The target is the twitching motility protein PilT from a member of the Desulfitobacteriaceae, and the chain shown may be one domain of it. PilT is known as the motor that powers retraction of type IV pili in bacteria. The binder is a minibinder of 77 residues.

Target sequence: MILHVLSIVLVEAYWVLRKIYNFDKKMILGVFEDFIEADGVELEEDGLVQRVLACFRRVNVDLVDVYLAERSRSPALSVLTWNAEDFRKLECEFYRPQDLR

Starting binder sequence: SPDDDARFLYLPPDPDGEPLGDDNGSNLVNVFREDDNTLRVEAADNAEAVARRIAADSGRYRVVDADDNIAILRRID

Computed backbone of the complex, before any changes:
């Protein structure tokens, strides 16, 4: 049996572990590394997940913001966000709602 | 051109209460530009709420149709 795991599910799991269960970032990342390498686990968009985790280790920005930035690179999209401060720390095109044309 | 570029949205934290996961994946929605005057929001369960906040904060769009999964915004001007 192969468990197919969506990349967005990992982002949601991070929030739960961080905010509800109070695990720190380093512990959560260790758990994720073990999980994605486990037998019977297949990540949808494995390349995206690897880039997201690599970037997340380097920046002090929430995982969901890193996910959005990396997802927006291929296909080339823009992020719509209220959190411009954090997105300035990321390499991606972003807009706030007041910036919409 | 509005040729189906998706834009992702993430909601800000609630300033008056417990964070409700504004930074988590459950608050991510897809925002599509259907044409120069039309945006479509697709979400698992909060499309109308997200669309109404986009409309309010943009000052340029109004919600013209909505349920929990899909909302349509039309440009005012």
């Amino acid at each position: 049996m192969i468990l197919h795991v969506l990349s967005i599910v990992l982002v949601e799991a991070y929030w739960v572990l961080r905010k509800i269960y109070n695990f720190d970032k380093k512990m959560i990342l260790g758990v994720f590394e073990d999980f994605i390498e486990a037998d019977g686990v297949e990540l949808e968009e494995d390349g995206l997940v690897q880039r997201v985790l690599a970037c997340f280790r380097r920046v002090n920005v929430d995982l969901v913001d890193v996910y959005l930035a990396e997802r927006s690179r291929s296909p080339a999209l823009s992020v719509l966000t209220w959190n411009a401060e954090d997105f300035r720390k990321l390499e991606c095109e972003f807009y706030r709602p007041q910036d919409l044309r | 051109s509005p040729d189906d570029d998706a834009r992702f949205l993430y909601l800000p934290p609630d300033p008056d209460g417990e964070p409700l996961g504004d930074d988590n994946g459950s608050n991510l929605v897809n925002v599509f530009r259907e044409d120069d005057n039309t945006l479509r929001v697709e979400a698992a369960d909060n499309a109308e709420a997200v669309a109404r906040r986009i409309a309010a904060d943009s000052g340029r769009y109004r919600v013209v149709d909505a349920d929990d999964n899909i909302a349509i915004l039309r440009r005012i001007d």

The site on the target combines several surfaces. A strand running from L77 to L80 offers a backbone edge and greasy side chains, and W82 follows it as a broad aromatic face. Nearby helices contribute I8, V11, E12 and W15, along with V64 and L68. D62, D65 and D86 make part of the surface acidic, and the chain ends at L100 and R101.

The starting binder lays its first strand (R7, F8, L9) along the target strand. Its helix residues R53, I54 and D57 cover target W82, while N24 sits against target W15 and L28 against I8, Y67 and L68. R60, Y61 and R75 hydrogen-bond through their side chains to the target's backbone at L100 and R101. This design is the first reference. Structures and outcomes alike are computed, not measured: each call on binding comes from how a structure prediction model scored the interface.

## Candidate 1: P19L

The complex between the target and the P19L variant is predicted to bind as tightly as the reference, which stays unchanged. P19 sits in a binder loop and only grazes target W15. The leucine makes no lasting contact with the target at all. The original touch was probably too slight for its loss to matter.

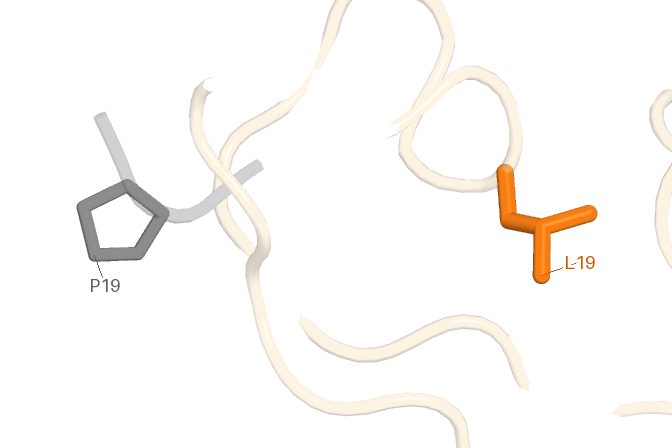
Close-up of P19L, with the old side chain in gray, the new one in orange and target residues in blue, though none is close enough to be drawn. The close-ups each come from a single predicted structure, whose polar contacts are dashed; the discussion ignores those that don't recur across predictions.

## Candidate 2: I54A

I54A, binder against the target: a predicted regression from the reference, so the edit is not carried forward. I54, on the binder's helix, rests against target L80 and W82. Alanine at the same place reaches neither. The likely reason is size: alanine has too little greasy surface to replace what isoleucine gives these two hydrophobic residues.

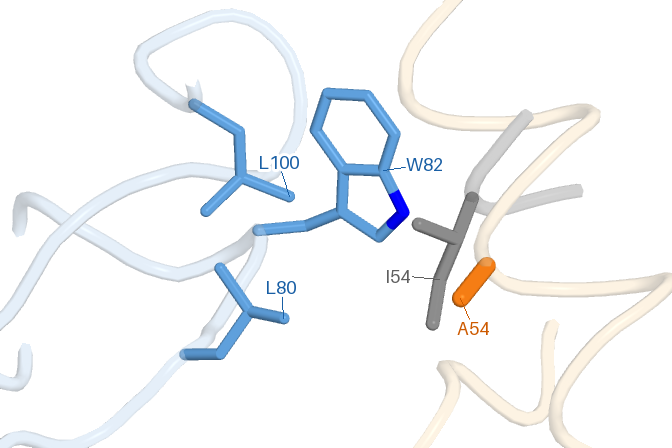
Close-up of I54A, with target residues L80, W82 and L100 drawn.

## Candidate 3: R7L/L20K

For the R7L/L20K variant, predicted binding to the target is at parity with the reference, which is kept. R7, on the first strand, lies against target S78; L7 keeps that contact and adds L80. A neighboring binder residue, A6, gains a backbone-to-backbone hydrogen bond with S78. In the loop, L20 had only brushed W15, and K20 settles on nothing. L28 also loses Y67. Gains and losses may offset one another, but the pair cannot be separated.

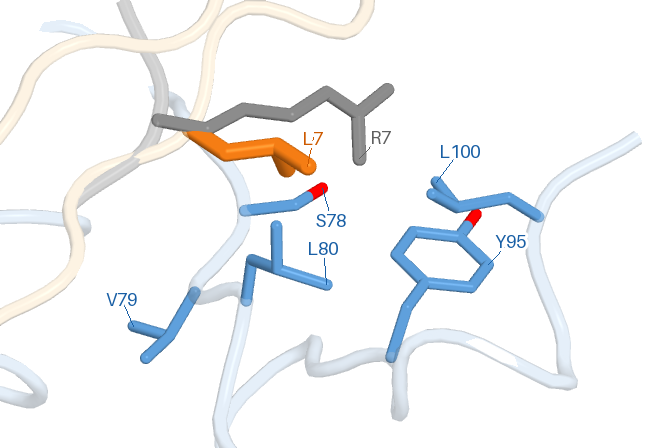
Close-up of R7L, with target residues S78, V79, L80, Y95 and L100 drawn.

## Candidate 4: R60D

The complex between the target and the R60D variant is predicted to bind less tightly than the reference, and the edit is dropped. R60 is a loop residue whose side chain hydrogen-bonds to the backbone of target L100. D60 merely skims L100 and R101, and elsewhere L28 loses Y67 and L68. The shorter aspartate probably cannot replace arginine's hydrogen bond, even with the oppositely charged R101 nearby.

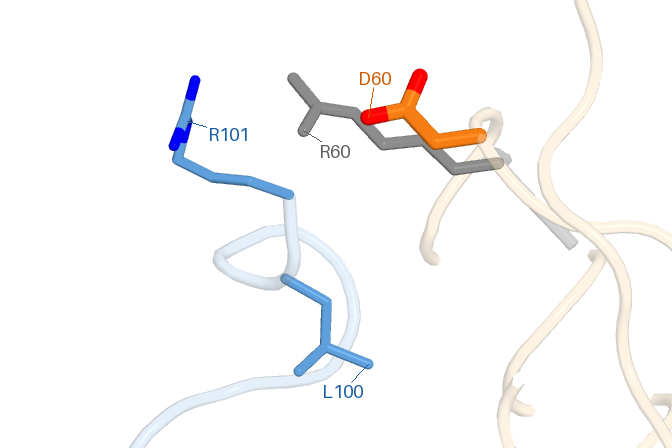
Close-up of R60D, with target residues L100 and R101 drawn.

## Candidate 5: N24M

N24M, binder against the target: no predicted change from the reference, which keeps its asparagine. N24 is a loop residue set against target W15. M24 holds that contact and also reaches E12 and V64. Methionine's longer, greasier side chain plausibly explains the wider reach, yet the extra contact brings no predicted gain.

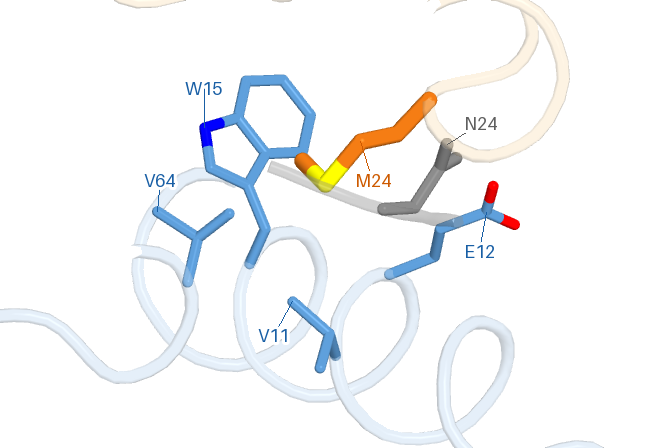
Close-up of N24M, with target residues V11, E12, W15 and V64 drawn.

## Candidate 6: G25P

With G25P, predicted binding to the target shows a gain over the reference, and this variant becomes the new reference. G25, next to N24 in the loop, merely brushes I8, V11 and E12 of the target. P25 settles against V11, E12, W15 and V64. Binder L20 also comes to rest on W15, while L28 gives up Y67. This is a single edit, so the gain belongs to it. Proline probably helps by offering a nonpolar ring where glycine has no side chain.

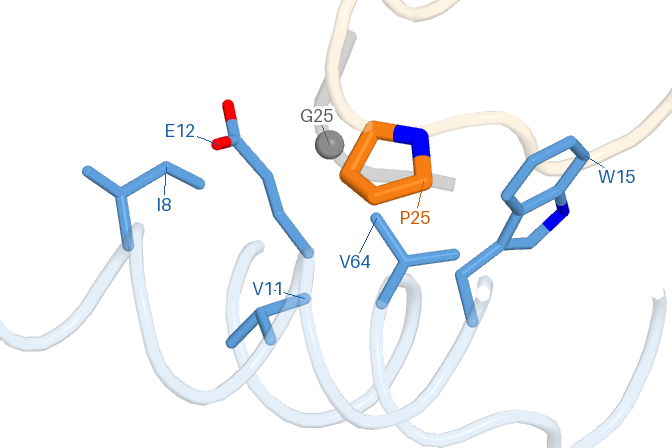
Close-up of G25P, with target residues I8, V11, E12, W15 and V64 drawn.

## Candidate 7: G17D/N24T

The complex between the target and the G17D/N24T variant is predicted to bind less tightly than the reference, so P25 goes forward without these edits. Position 17, in a loop, has no lasting contact with the target before or after. T24 stays against W15, as N24 did. P25 gains I8, but D23 loses its contacts with D62 and V64. These modest shifts do not clearly explain the result, and nothing shows which edit is responsible.

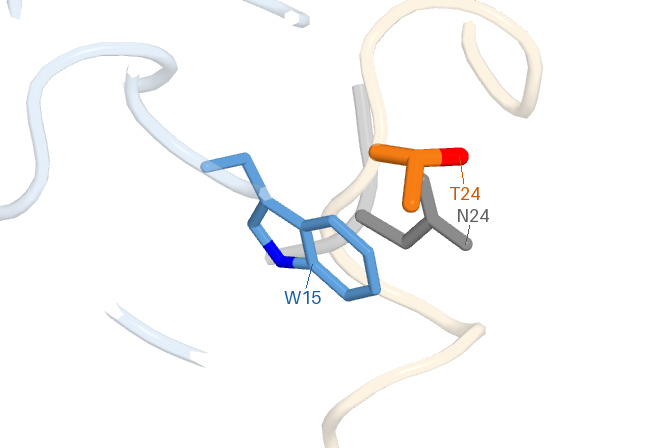
Close-up of N24T, with target residue W15 drawn.

## Candidate 8: L11Q/L39M

L11Q/L39M, binder against the target: a predicted regression from the reference, which remains in place. L11 follows the first strand and sits on target V64; Q11 leaves it and only grazes W82. On the third strand, L39 skims L100, and M39 makes fuller contact there. The whole pose moves: D3 forms a salt bridge with target R101, but F8 loses S78 and L100, and L9 loses R71. Polar glutamine is a poor match for V64, which may contribute, though the two edits are not isolated.

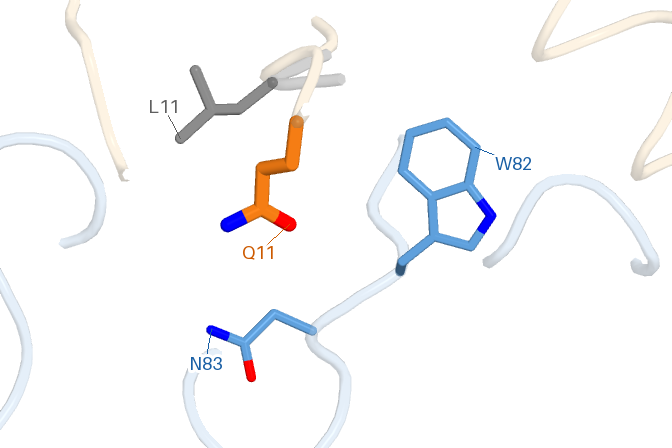
Close-up of L11Q, with target residues W82 and N83 drawn.

## Candidate 9: R7Y/R60M

For the R7Y/R60M variant, predicted binding to the target is a loss relative to the reference, and neither edit is kept. R7 in the reference pairs backbone to backbone with A76 and S78 and touches L77. Y7 keeps only a side-chain contact with S78. M60 rests on R101 but gives up the hydrogen bond R60 makes to the backbone of L100. The pose also shifts, and F8 loses S78 and L100 while gaining a backbone pairing with L80. Methionine cannot supply arginine's hydrogen bond, which may be part of the cost, though Y7 could share it.

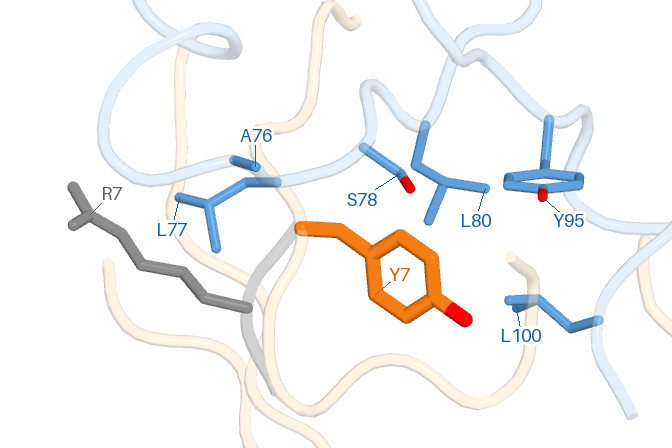
Close-up of R7Y, with target residues A76, L77, S78, L80, Y95 and L100 drawn.

## Candidate 10: A6P/L39V

The complex between the target and the A6P/L39V variant is predicted to bind less tightly than the reference, which carries on. A6, on the first strand, lightly touches target A76, and L39, on the third, lightly touches L100. P6 and V39 make no lasting contact. Losses this small do not account for the result. Proline lacks the backbone hydrogen that strands use for pairing, so A6P could be disruptive, but the pair leaves that open.

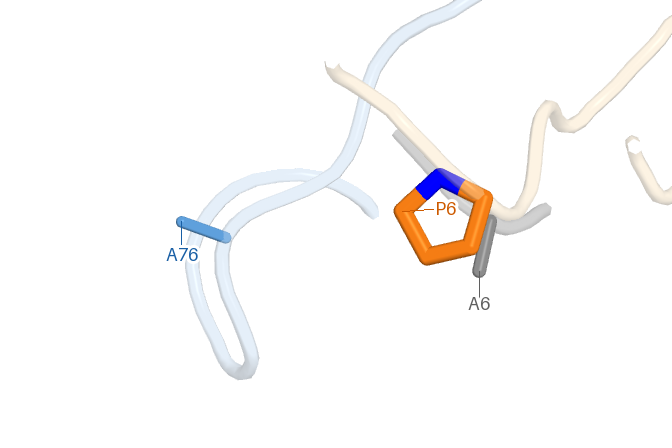
Close-up of A6P, with target residue A76 drawn.

## Candidate 11: Y10K

Y10K, binder against the target: a predicted regression from the reference, and the tyrosine stays. Y10, on the first strand, lies on target L80. K10 contacts nothing steadily. L11 and P12 move onto W82 and D3 forms a salt bridge with R101, but F8 loses S78 and L100. A charged lysine is probably a poor partner for a leucine, and the new contacts do not make up for it.

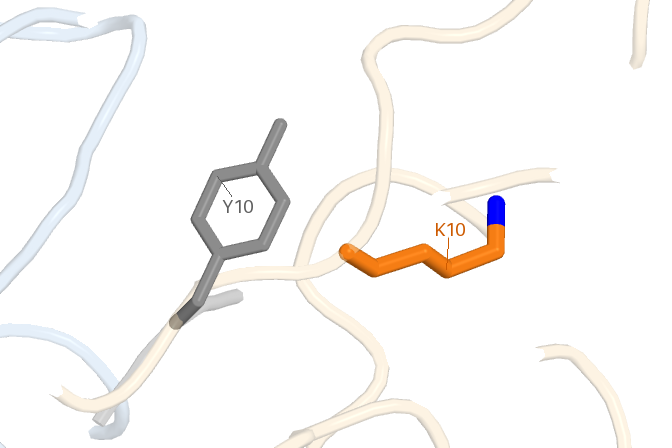
Close-up of Y10K, with no target residue close enough to be drawn.

## Candidate 12: N24I

With N24I, predicted binding to the target shows a loss relative to the reference, so N24 is retained. The asparagine's contact with target W15 disappears, and I24 only grazes R71 in a shifted pose. P25 picks up I8 and I54 picks up W82, while R7 loses its backbone pairing with S78 and F8 loses its contact there. Losing W15 may be the main cost. Hydrophobic character alone is evidently not enough at this position.

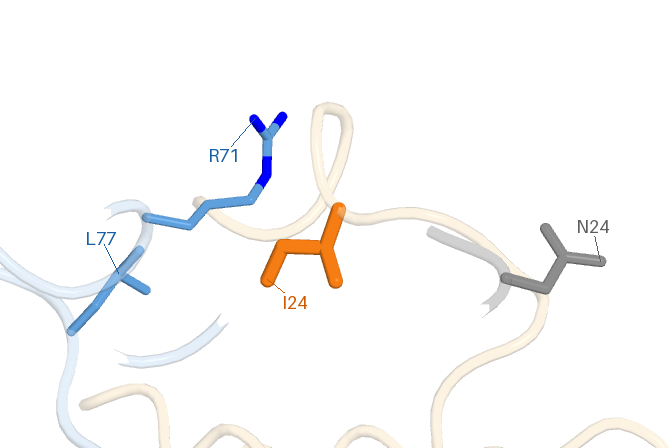
Close-up of N24I, with target residues R71 and L77 drawn.

## Candidate 13: Y10I

The complex between the target and the Y10I variant is predicted to bind as tightly as the reference, which is left as it was. Y10 sits on target L80, and I10 only skims it. Elsewhere I54 gains W82 as D57 loses it. Isoleucine is still hydrophobic, which may be why it is tolerated where lysine is not.

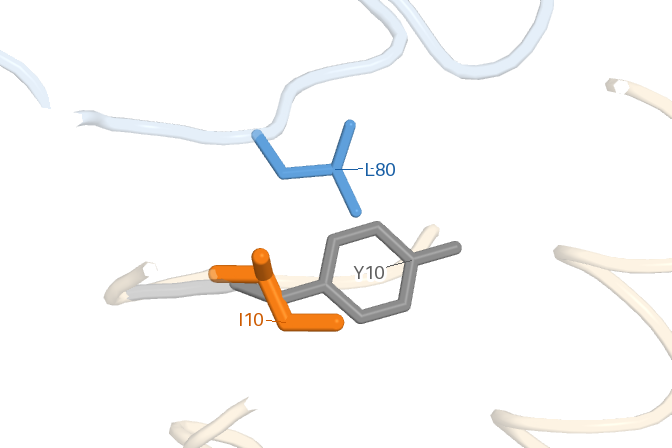
Close-up of Y10I, with target residue L80 drawn.

## Candidate 14: P2Y/A6L

P2Y/A6L, binder against the target: no predicted change from the reference, which is kept. P2, near the start of the chain, rests on target Y95, and Y2 lets go of it. A6 has a faint touch on A76 that L6 does not keep. Together these contacts appear dispensable, although offsetting effects cannot be excluded.

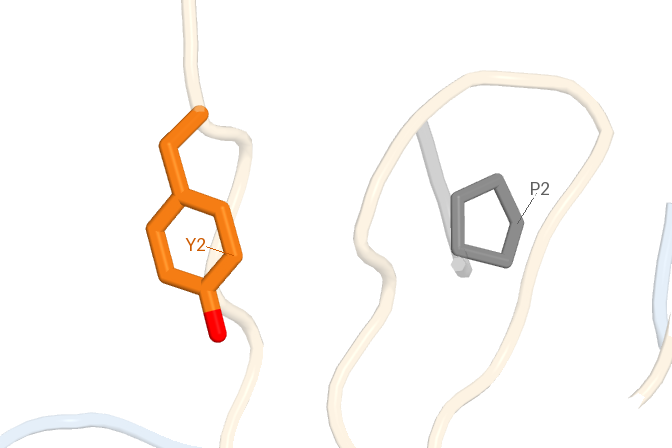
Close-up of P2Y, with no target residue close enough to be drawn.

## Candidate 15: D14P/L20V

For the D14P/L20V variant, predicted binding to the target is a gain over the reference, and both edits are carried into the new one. D14 is a loop residue with no lasting contact; P14 lies on target W82. L20 had rested on W15 and K19, and V20 touches neither. S58 gains P97, while D57 loses W82. Proline's nonpolar ring suits an aromatic face, so P14 is a plausible contributor, but the edits were never separated.

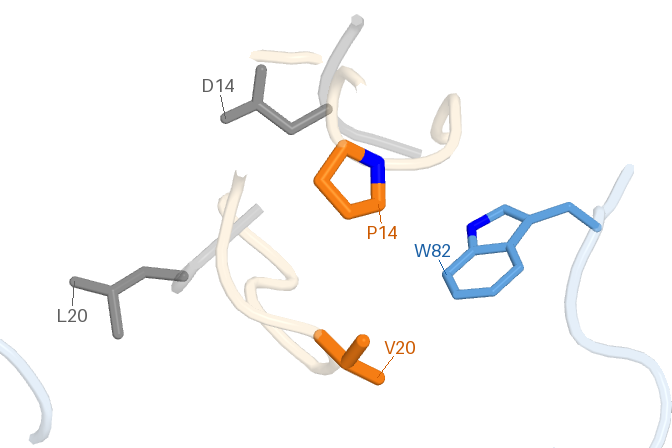
Close-up of L20V and D14P, with target residue W82 drawn.

## Candidate 16: Y10I/P12V

The complex between the target and the Y10I/P12V variant is predicted to bind less tightly than the reference, which stands. Y10 now touches target L80 and T81, and I10 keeps only L80. V12 grazes W82 just as P12 did. I54 gains L80 and W82, and D57 gains a hydrogen bond to W82, but P14 loses W82 and S58 loses P97. Losing P14's contact may matter, though the contact changes are mixed.

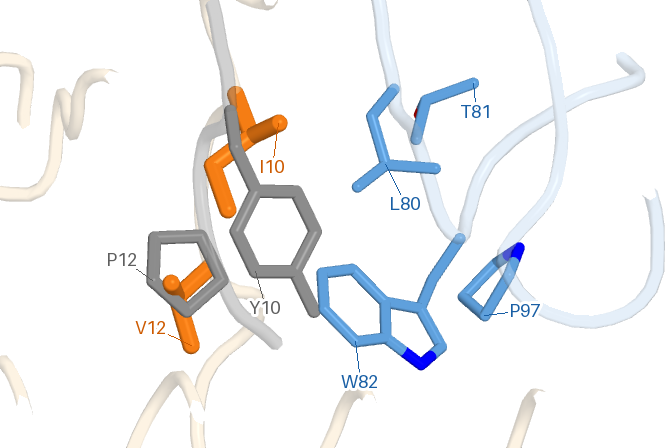
Close-up of Y10I and P12V, with target residues L80, T81, W82 and P97 drawn.

## Candidate 17: Y10I/S58A

Y10I/S58A, binder against the target: a predicted regression from the reference, and neither edit is adopted. I10 trades T81 for W82 while keeping L80. On the helix, S58 sits against P97, which A58 only brushes along with Q98. D23 gains a hydrogen bond to W15 and a salt bridge with target K19, yet P14 again leaves W82. The smaller alanine may cost some contact at P97, but the pair hides each edit's share.

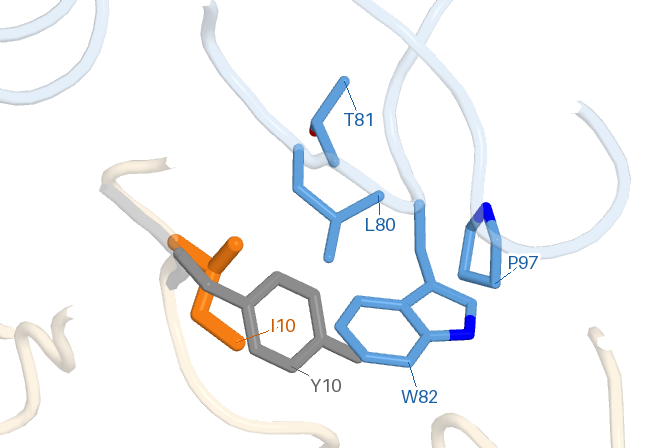
Close-up of Y10I, with target residues L80, T81, W82 and P97 drawn.

## Candidate 18: D23P

With D23P, predicted binding to the target is at parity with the reference, which keeps D23. This loop aspartate touches D62 and has like charges close by in D62, D65 and D86. P23 removes that charge, contacts D62 and V64, and hydrogen-bonds to W15 through its backbone, as does D22. Relieving the repulsion ought to help, so the contacts do not explain why no gain is predicted.

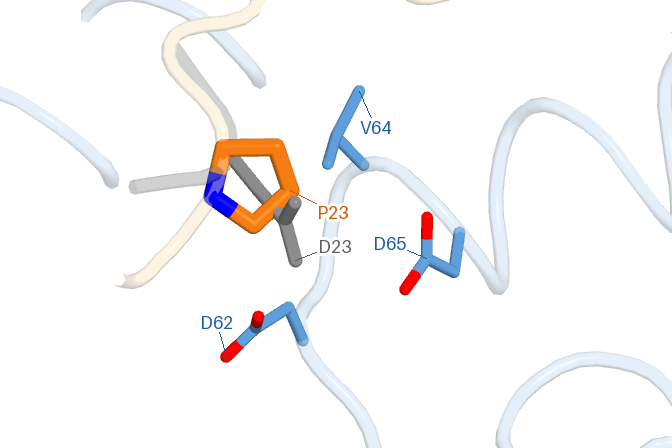
Close-up of D23P, with target residues D62, V64 and D65 drawn.

## Candidate 19: D3L/Y10I

The complex between the target and the D3L/Y10I variant is predicted to bind less tightly than the reference, so the edits are set aside. Position 3, in the loop before the first strand, makes no lasting contact in either form. Y10's contacts with L80 and T81 give way to I10 skimming L68, L80 and W82. I54 and D57 gain contacts with W82, but P14 loses its own. Isoleucine's weaker hold may contribute, though D3L cannot be ruled out.

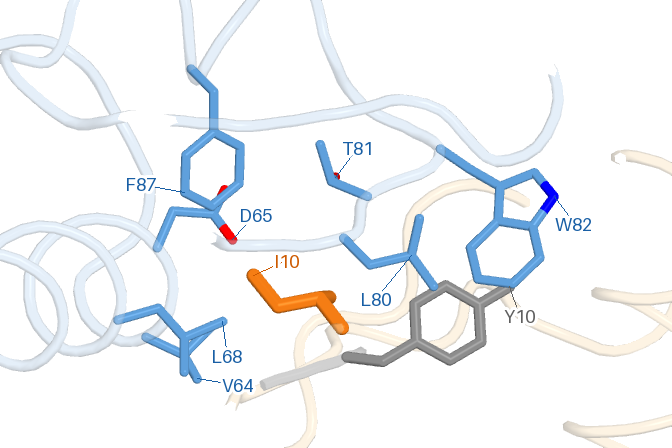
Close-up of Y10I, with target residues V64, D65, L68, L80, T81, W82 and F87 drawn.

## The final design

The best design is the reference from candidate 15, which carries G25P, D14P and L20V. It is predicted to bind far better than the starting binder, with a confidently modelled interface.

Final binder sequence: SPDDDARFLYLPPPPDGEPVGDDNPSNLVNVFREDDNTLRVEAADNAEAVARRIAADSGRYRVVDADDNIAILRRID

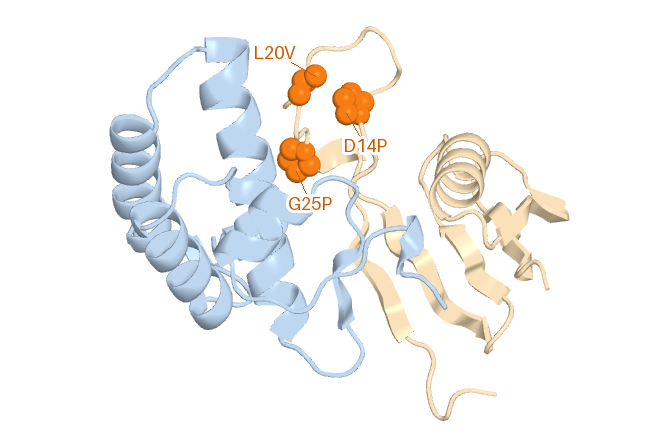
The whole final complex, with the target in pale blue, the binder in pale orange and the side chains that differ from the start as orange spheres.

## What this target wants from a binder

The predictions favor a strand laid along target L77 to L80, with hydrophobic side chains facing it. At position 10, tyrosine is the safest choice. Lysine is predicted to be worse; isoleucine matches tyrosine alone in the earlier reference, but falls behind in all three later pairs. Position 7 is less clear, since leucine and tyrosine were tried only alongside other edits.

Target W82 and L80 want nonpolar cover. I54 supplies it from the helix, and cutting it to alanine is predicted to hurt. P14 adds to it from the loop, though its gain is shared with L20V.

Around target W15, proline at 25 has the clearest support, as a single edit with a predicted gain. Next to it, N24 is best kept: methionine only equals it, isoleucine loses W15 and does worse, and threonine does worse in a pair.

At the target's chain end, position 60 wants an arginine that can hydrogen-bond to the backbone of L100. Aspartate alone is predicted to be worse, as is methionine paired with R7Y. Y61 and R75 make similar hydrogen bonds to R101 and were never varied, so keeping them is prudent.

Positions 2, 19 and 23 look permissive for the edits tried. What the predictions advise against is shrinking I54, putting a charge at position 10, or giving up R60's hydrogen bond. They also caution that added contacts alone do not ensure a gain, as N24M shows.